# Designing an antibody against an archaeal DUF4258 protein

The target was a DUF4258 domain-containing protein from an uncultured archaeon.

Target sequence: MKIIFTNHAKVKFKILERHGFKITEDHIKETVENPASKTHGRKDRLIMQRPFDDTHMLRVICEVESNDNVKVIMFYPARRDRYEN

Starting antibody Fv, numbered sequentially along each chain: VH: EVQLVESGPALVKPTQTLTLTCSFSGFSLSTSGVYVSWIRQPPGKALEWLALIDVSSDDNYITYSSSLKTRLTISKDTSKSQVVLTMTNMDPVDTATYYCARTLYLSDAYYFIFDLWGRGTLVTVSS VL: QPVLTQPPSASGTPGQRVTISCSGSSSFDSGVEISWYQQVPGTAPKLLIYGNSERPSGVPDRFSGSKSATSASLAISGLQSEDEADYYCAALDVSDSDTMVFGGGTKLTVL

Predicted complex (target, then binder):
Amino acid sequence: MKIIFTNHAKVKFKILERHGFKITEDHIKETVENPASKTHGRKDRLIMQRPFDDTHMLRVICEVESNDNVKVIMFYPARRDRYEN
Amino acid sequence: EVQLVESGPALVKPTQTLTLTCSFSGFSLSTSGVYVSWIRQPPGKALEWLALIDVSSDDNYITYSSSLKTRLTISKDTSKSQVVLTMTNMDPVDTATYYCARTLYLSDAYYFIFDLWGRGTLVTVSS
Amino acid sequence: QPVLTQPPSASGTPGQRVTISCSGSSSFDSGVEISWYQQVPGTAPKLLIYGNSERPSGVPDRFSGSKSATSASLAISGLQSEDEADYYCAALDVSDSDTMVFGGGTKLTVL
């Protein structure tokens, strides 16, 4: 499986680090490969999420282009108490 | 005590470039996550966000409305506590009240809020 | 660009409870947080609700917010004449770019 980032997704690492979230490509890969939750979004995109730290989930929005490729459109941290029911 | 004040021309001709200045005061810039946004509102219509810029650090993190980004430039001079917006090729449909607003990133989630607004300045685009 | 849809108008009488809806057309609804702004005619908007349901200091507890998977609601209990205003929801669009989006606004009339 190859993970591909859009240009917008690539710049998100810098933005989130400035706000105290050190999210790495390995965190994204782990979420895509081993999601705790997987749902459908608009445009047939997948929303995958996995615990990131004690208070946050990492959400990854992606498209599957082929059996080998997952294109990451967007990712961001979300508070766990707003998504875990 | 915390204020934002918009200034700029009240009248602009079609095709001209609009320059607006937001002068802000009373902000604490000691914490990260403080931004200034521009938002506009055509008479009788909805709010439309235009751009934001980080004023709490030396970095120039900037985002623009996707539909207007080719016409917009935002910049800052933190020594003067000012943010400047330019908008090129003005058209009568750009007639609106233009607001600047303090924009906060809350560190516990990924979203922005506009917690304090200037009074706005009406810009009319007319020949 | 994603649209946040609000009814164009709402009304109620003093003391009544009124709700204003905000519904999204995109996948951000389940993972994106909503804020609400009040705009009294002739004035600038004011932050009313953030984080779907949080009230800033100085906002009365008769204003409340909630969010489900695809929609958000602002509720005003004990409606007062001073609540007559325009109300806007807002969210960050996380689909292709980081842009802020406002709803179309709801004009609340107090009868």

All structures and outcomes below are computed predictions, unverified by measurement.

## 1. VH Ser107Phe/VL Gly31Trp

VH Ser107 grazed target Phe21, and the VL Gly31 backbone hydrogen-bonded to target Tyr83. Making both aromatic was neutral for predicted binding.

VH Phe107 met target Leu16, His19 and Phe21, while VL Trp31 reached target Ile47 and Ile61. However, the pose shifted, and contacts lost elsewhere may have offset these gains.

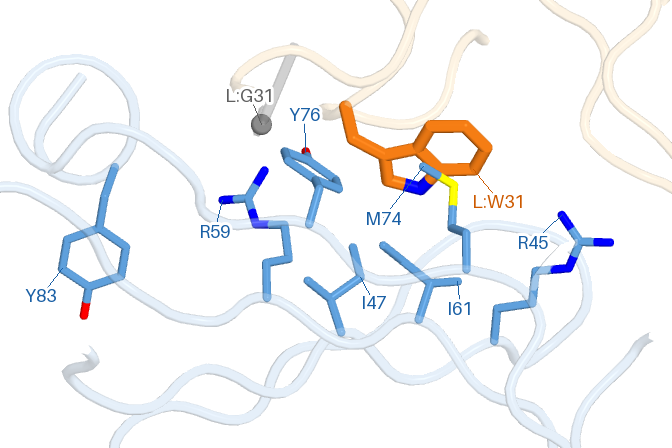
VL Gly31Trp near target Ile47, Ile61 and Tyr83, with the old side chain gray, the new orange and target residues blue. Here and below, any dashes link polar atoms that lie close in one sampled model; the text goes by what most predictions agree on, which may be fewer bonds.

## 2. VH Tyr110Phe/VL Gly31Trp

Let's talk about pairing that tryptophan with VH Tyr110Phe. The tyrosine hydrogen-bonded to target Lys12 and lay against Lys12, Leu16, Tyr76 and Pro77. The pair left modelled binding about the same.

Phenylalanine kept most of the packing without the hydrogen bond, suggesting the hydroxyl was dispensable. The tryptophan only brushed the target.

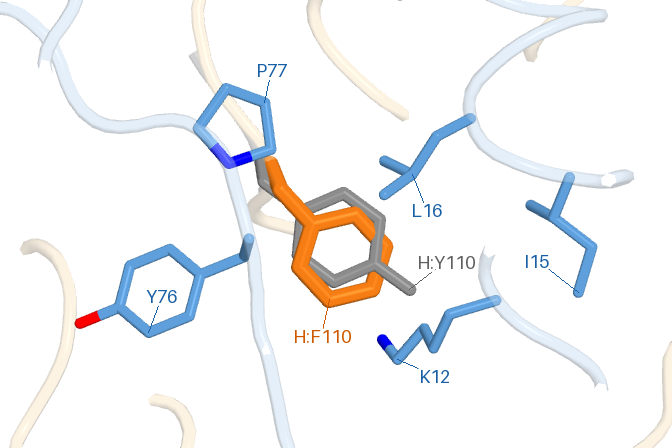
VH Tyr110Phe among target Lys12, Leu16, Tyr76 and Pro77.

## 3. VH Tyr110Met/VL Val94Tyr

Here the same ring became methionine, while VL Val94, which rested on target Met74 and Tyr76, became tyrosine. The pair is worth a look, because it impaired predicted binding.

No reliable pose emerged. Losing a flat ring or crowding the valine's site could each have been responsible.

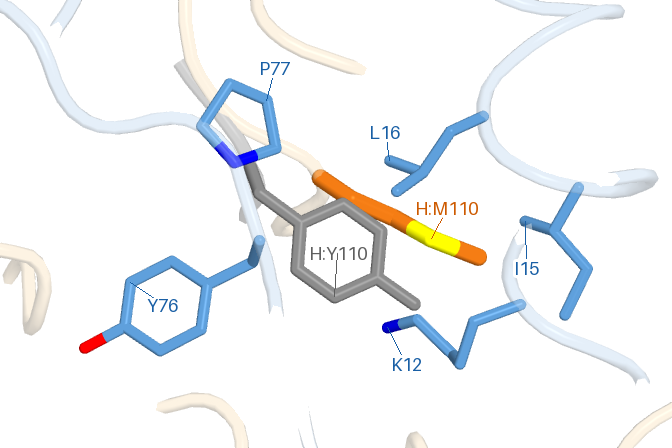
VH Tyr110Met overlaid on the earlier pose, near target Lys12, Tyr76 and Pro77.

## 4. VH Gly33Tyr/VH Asp108Glu

VH Gly33 skimmed target His19. VH Asp108 formed a salt bridge with target Arg79 and a backbone hydrogen bond to target His56. Enlarging both was unfavorable for computed binding.

The antibody's placement was uncertain, so crowding is only a guess.

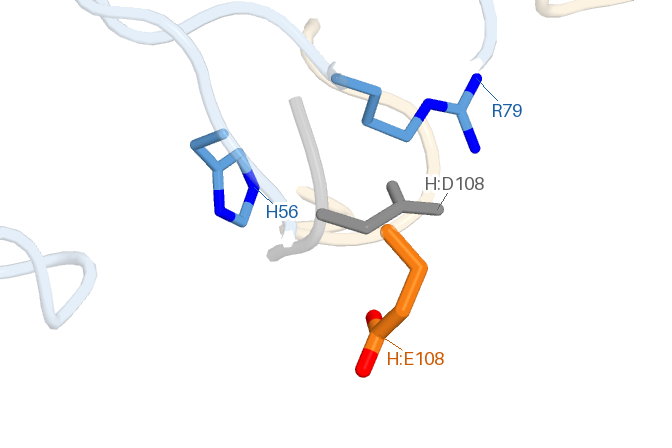
VH Asp108Glu overlaid on the earlier pose, beside target His56 and Arg79.

## 5. VL Glu33Thr/VL Asp96Ala

Consider removing two acids: VL Glu33, paired with target Arg82, and VL Asp96, paired with target Lys43 and Arg45. This hurt predicted binding.

No dependable pose remained, plausibly because neutral side chains cannot form those salt bridges.

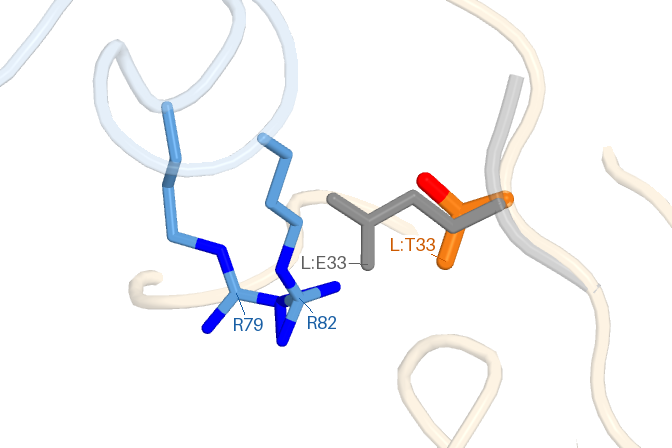
VL Glu33Thr overlaid on the earlier pose, near target Arg79 and Arg82.

## 6. VH Tyr111Trp/VL Ser95Gly

VH Tyr111 lightly touched target Arg82, and VL Ser95 hydrogen-bonded to target Arg42 and Arg45. Their replacement deserves a look, because it hardly moved modelled binding.

The tryptophan found no lasting contact, and the glycine only grazed those two arginines. A new salt bridge from VH Asp59 to target Lys14 may have compensated.

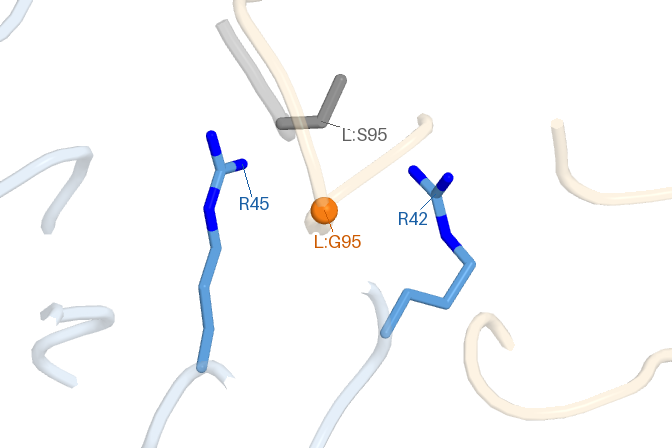
VL Ser95Gly beside target Arg42 and Arg45.

## 7. VH Ser32Asp/VH Asp108Gln

VH Ser32, at the edge of target Arg18, gained a charge, while VH Asp108, the partner of target Arg79, lost one. The exchange was neutral for predicted binding.

The new aspartate stayed peripheral. Glutamine kept the packing on target Arg79 and the backbone bond to target His56, suggesting the salt bridge was not essential.

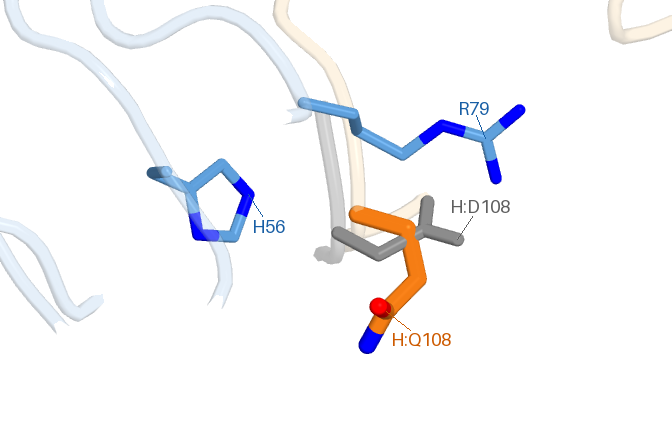
VH Asp108Gln beside target His56 and Arg79.

## 8. VL Ser95Asp/VL Asp96Leu

Let's turn to moving an acid one place along the loop that bonded to target Arg42, Lys43 and Arg45. It made little difference to computed binding.

VL Asp95 might have replaced its neighbor's charge, but the pose was too uncertain to tell.

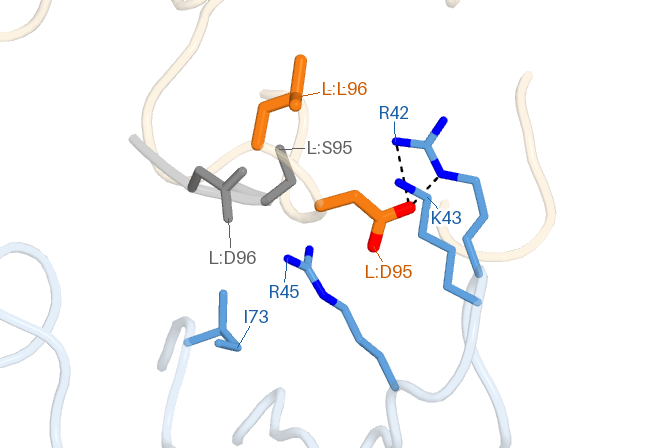
VL Ser95Asp/VL Asp96Leu near target Arg42, Lys43 and Arg45.

## 9. VH Tyr110Phe/VL Ser30Gly

The starting design was still the running best, with VH Tyr110 bonded to target Lys12 and VL Ser30 brushing target Ile47, Arg59 and Tyr83. Trimming both was strongly favorable for predicted binding, and both mutations were carried forward.

VH Phe110 settled against target Tyr76, Pro77 and Ala78, and VH Tyr105 gained target Leu16. VL Gly30 made little contact, but its flexibility may have let the loop reseat. Variant 2 shared the phenylalanine without improving, although neither variant isolated it.

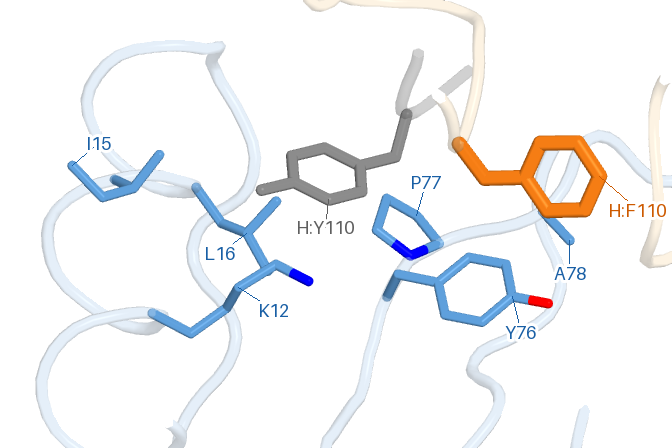
VH Tyr110Phe near target Lys12, Tyr76, Pro77 and Ala78.

## 10. VH Tyr61Trp/VL Asp98Asn

In the new running best, VH Tyr61 covered target His8, Val11 and Ile15, while VL Asp98 bonded to target His8 and Lys12. This variant merits attention because it sharply impaired modelled binding.

It gave no trustworthy pose. Tryptophan may have been too bulky against the helix, and asparagine could not form the salt bridge to target Lys12.

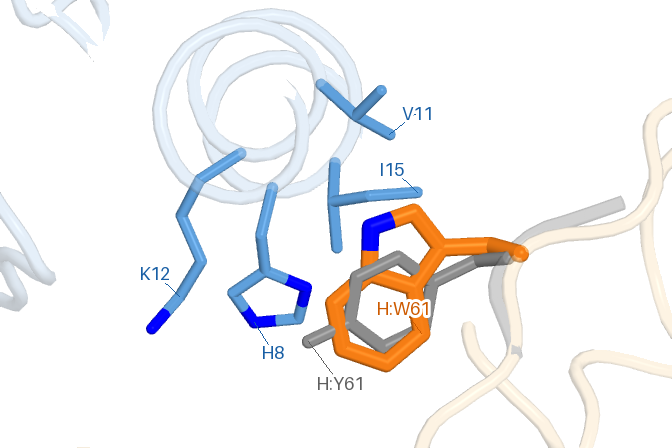
VH Tyr61Trp overlaid on the earlier pose, near target His8, Val11 and Ile15.

## 11. VH Tyr105Trp/VL Ser97Pro

Let's talk about replacing VH Tyr105, which lay on target Ile15, Leu16 and His19, and VL Ser97, which touched target His8. It helped predicted binding, and both mutations joined the running best.

Tryptophan presented a broader ring to the same helical patch, while proline kept target His8 and added Ile73. Either could have buried more nonpolar surface.

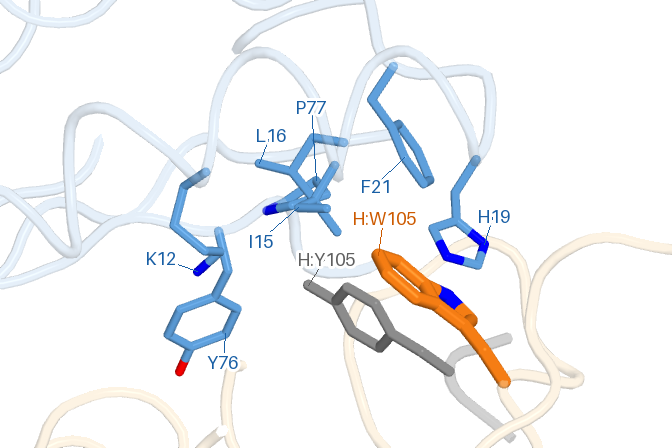
VH Tyr105Trp against target Ile15, Leu16 and His19.

## 12. VL Ser27Asn/VL Leu92Ile

VL Ser27 skirted target Ile47 and Arg59, and VL Leu92 leaned on target Tyr76. These modest mutations are worth a look, because they greatly weakened computed binding.

Asparagine stayed marginal and isoleucine kept the packing. However, VL Asp29 lost target Gln49 and Tyr83, and VL Gly31 lost its backbone bond to target Tyr76, suggesting a disturbed CDR-L1 loop.

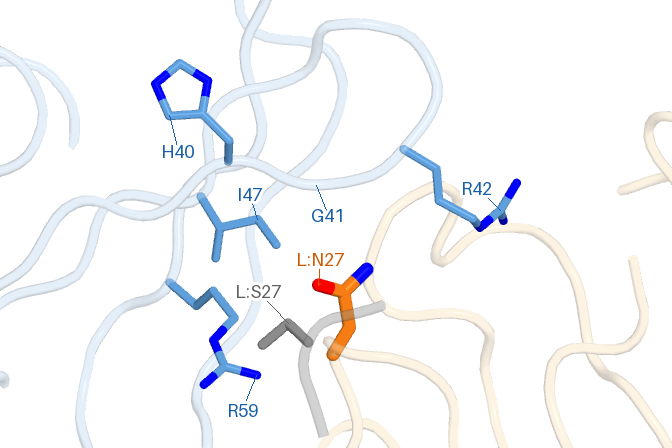
VL Ser27Asn near target Gly41, Arg42, Ile47 and Arg59.

## 13. VH Tyr35Trp/VH Phe110Thr

VH Tyr35 hydrogen-bonded to target His19, while VH Phe110 nestled against target Lys12, Tyr76 and Pro77. Replacing both was highly unfavorable for predicted binding.

The pose was unresolved. Losing the tyrosine's hydroxyl, the phenylalanine's ring or both could explain the drop.

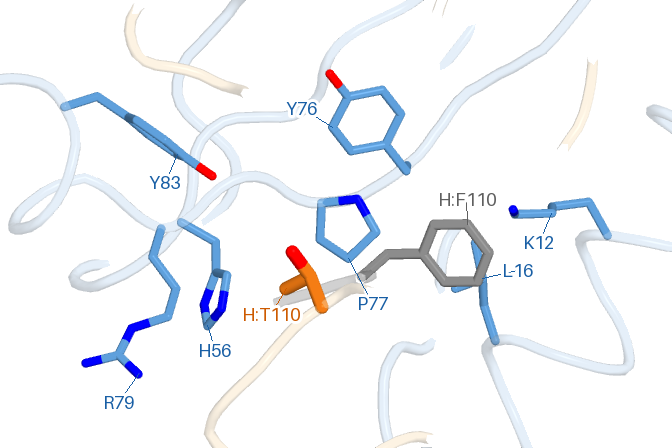
VH Phe110Thr near target Lys12, Tyr76 and Pro77.

## 14. VL Gly30Phe/VL Asp96Glu

Consider enlarging VL Gly30, which grazed target Arg79, Arg82 and Tyr83, and VL Asp96, which now salt-bridged target Arg42, Lys43 and Arg45. This hurt modelled binding badly.

Phenylalanine found no stable partner, and glutamate lost target Arg42. The same CDR-L1 contacts vanished as in variant 12, so the bulky ring may have distorted that loop.

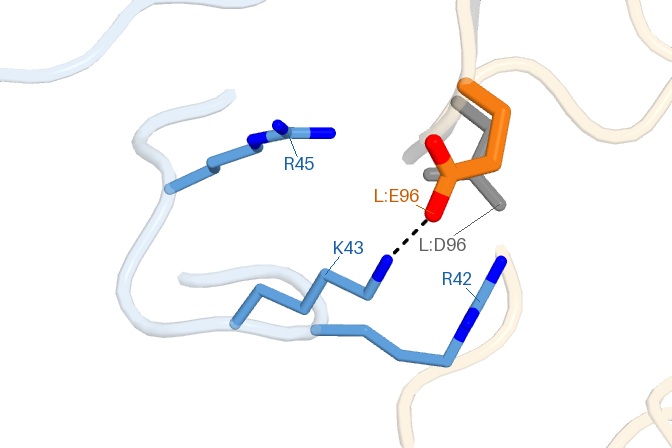
VL Asp96Glu beside target Arg42, Lys43 and Arg45.

## 15. VH Leu106Pro/VL Asp96Glu

The acid bridging those three basic residues was lengthened again, alongside a mutation of VH Leu106, which had no consistent target contact. The pair deserves a look, because it improved predicted binding, and both mutations were kept.

Glutamate held all three salt bridges and added packing against target Lys43. Proline made no lasting contact either, but may have stiffened CDR-H3. Their contributions were not separated.

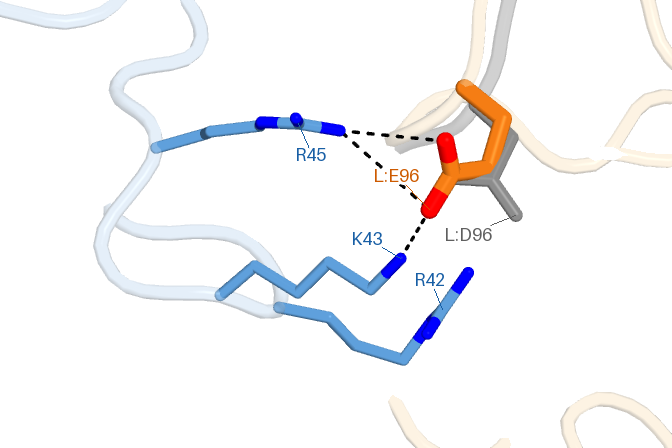
VL Asp96Glu among target Arg42, Lys43 and Arg45.

## What this target wants

Variant 15 was the overall best, with far better predicted binding than the start. It carried VH Tyr105Trp/Leu106Pro/Tyr110Phe and VL Ser30Gly/Asp96Glu/Ser97Pro.

Final sequence: VH: EVQLVESGPALVKPTQTLTLTCSFSGFSLSTSGVYVSWIRQPPGKALEWLALIDVSSDDNYITYSSSLKTRLTISKDTSKSQVVLTMTNMDPVDTATYYCARTLWPSDAFYFIFDLWGRGTLVTVSS VL: QPVLTQPPSASGTPGQRVTISCSGSSSFDGGVEISWYQQVPGTAPKLLIYGNSERPSGVPDRFSGSKSATSASLAISGLQSEDEADYYCAALDVSEPDTMVFGGGTKLTVL

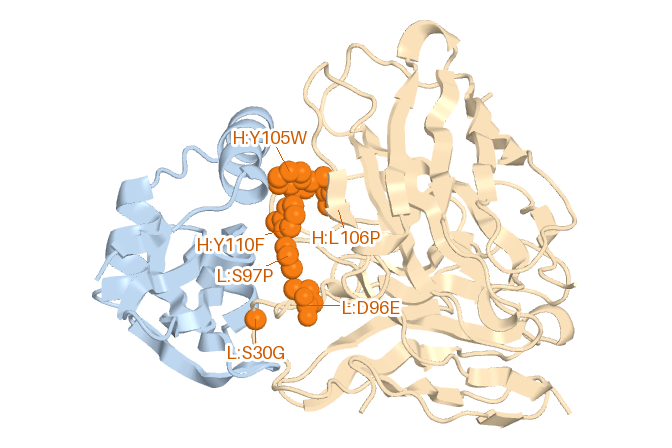
The final complex, with the target pale blue, the antibody pale orange and mutated side chains as orange spheres.

The predictions favored an aromatic center: VH Trp105 on target Ile15, Leu16 and His19, and VH Phe110 on target Lys12, Met74, Tyr76 and Pro77. VH Tyr35 and Tyr61 lined the target helix, while aliphatic VL Leu92 and Val94 covered target Tyr76.

Around that center, they favored acids facing the target's basic residues. VL Glu96 met Arg42, Lys43 and Arg45, VL Asp98 met Lys12, VL Glu33 met Arg82, and the untested VH Asp54 and Asp59 met Arg18. Loop shape also appeared to matter, with VL Gly30, VL Pro97 and VH Pro106 each arriving in a favorable pair.

Because mutations came in pairs, individual blame is uncertain. Still, the predictions argued against losing the ring at VH 110, removing VL acids without replacing their charge, swapping the helix-facing VH Tyr35 or Tyr61 for tryptophan, and adding bulk at VL 27 or 30.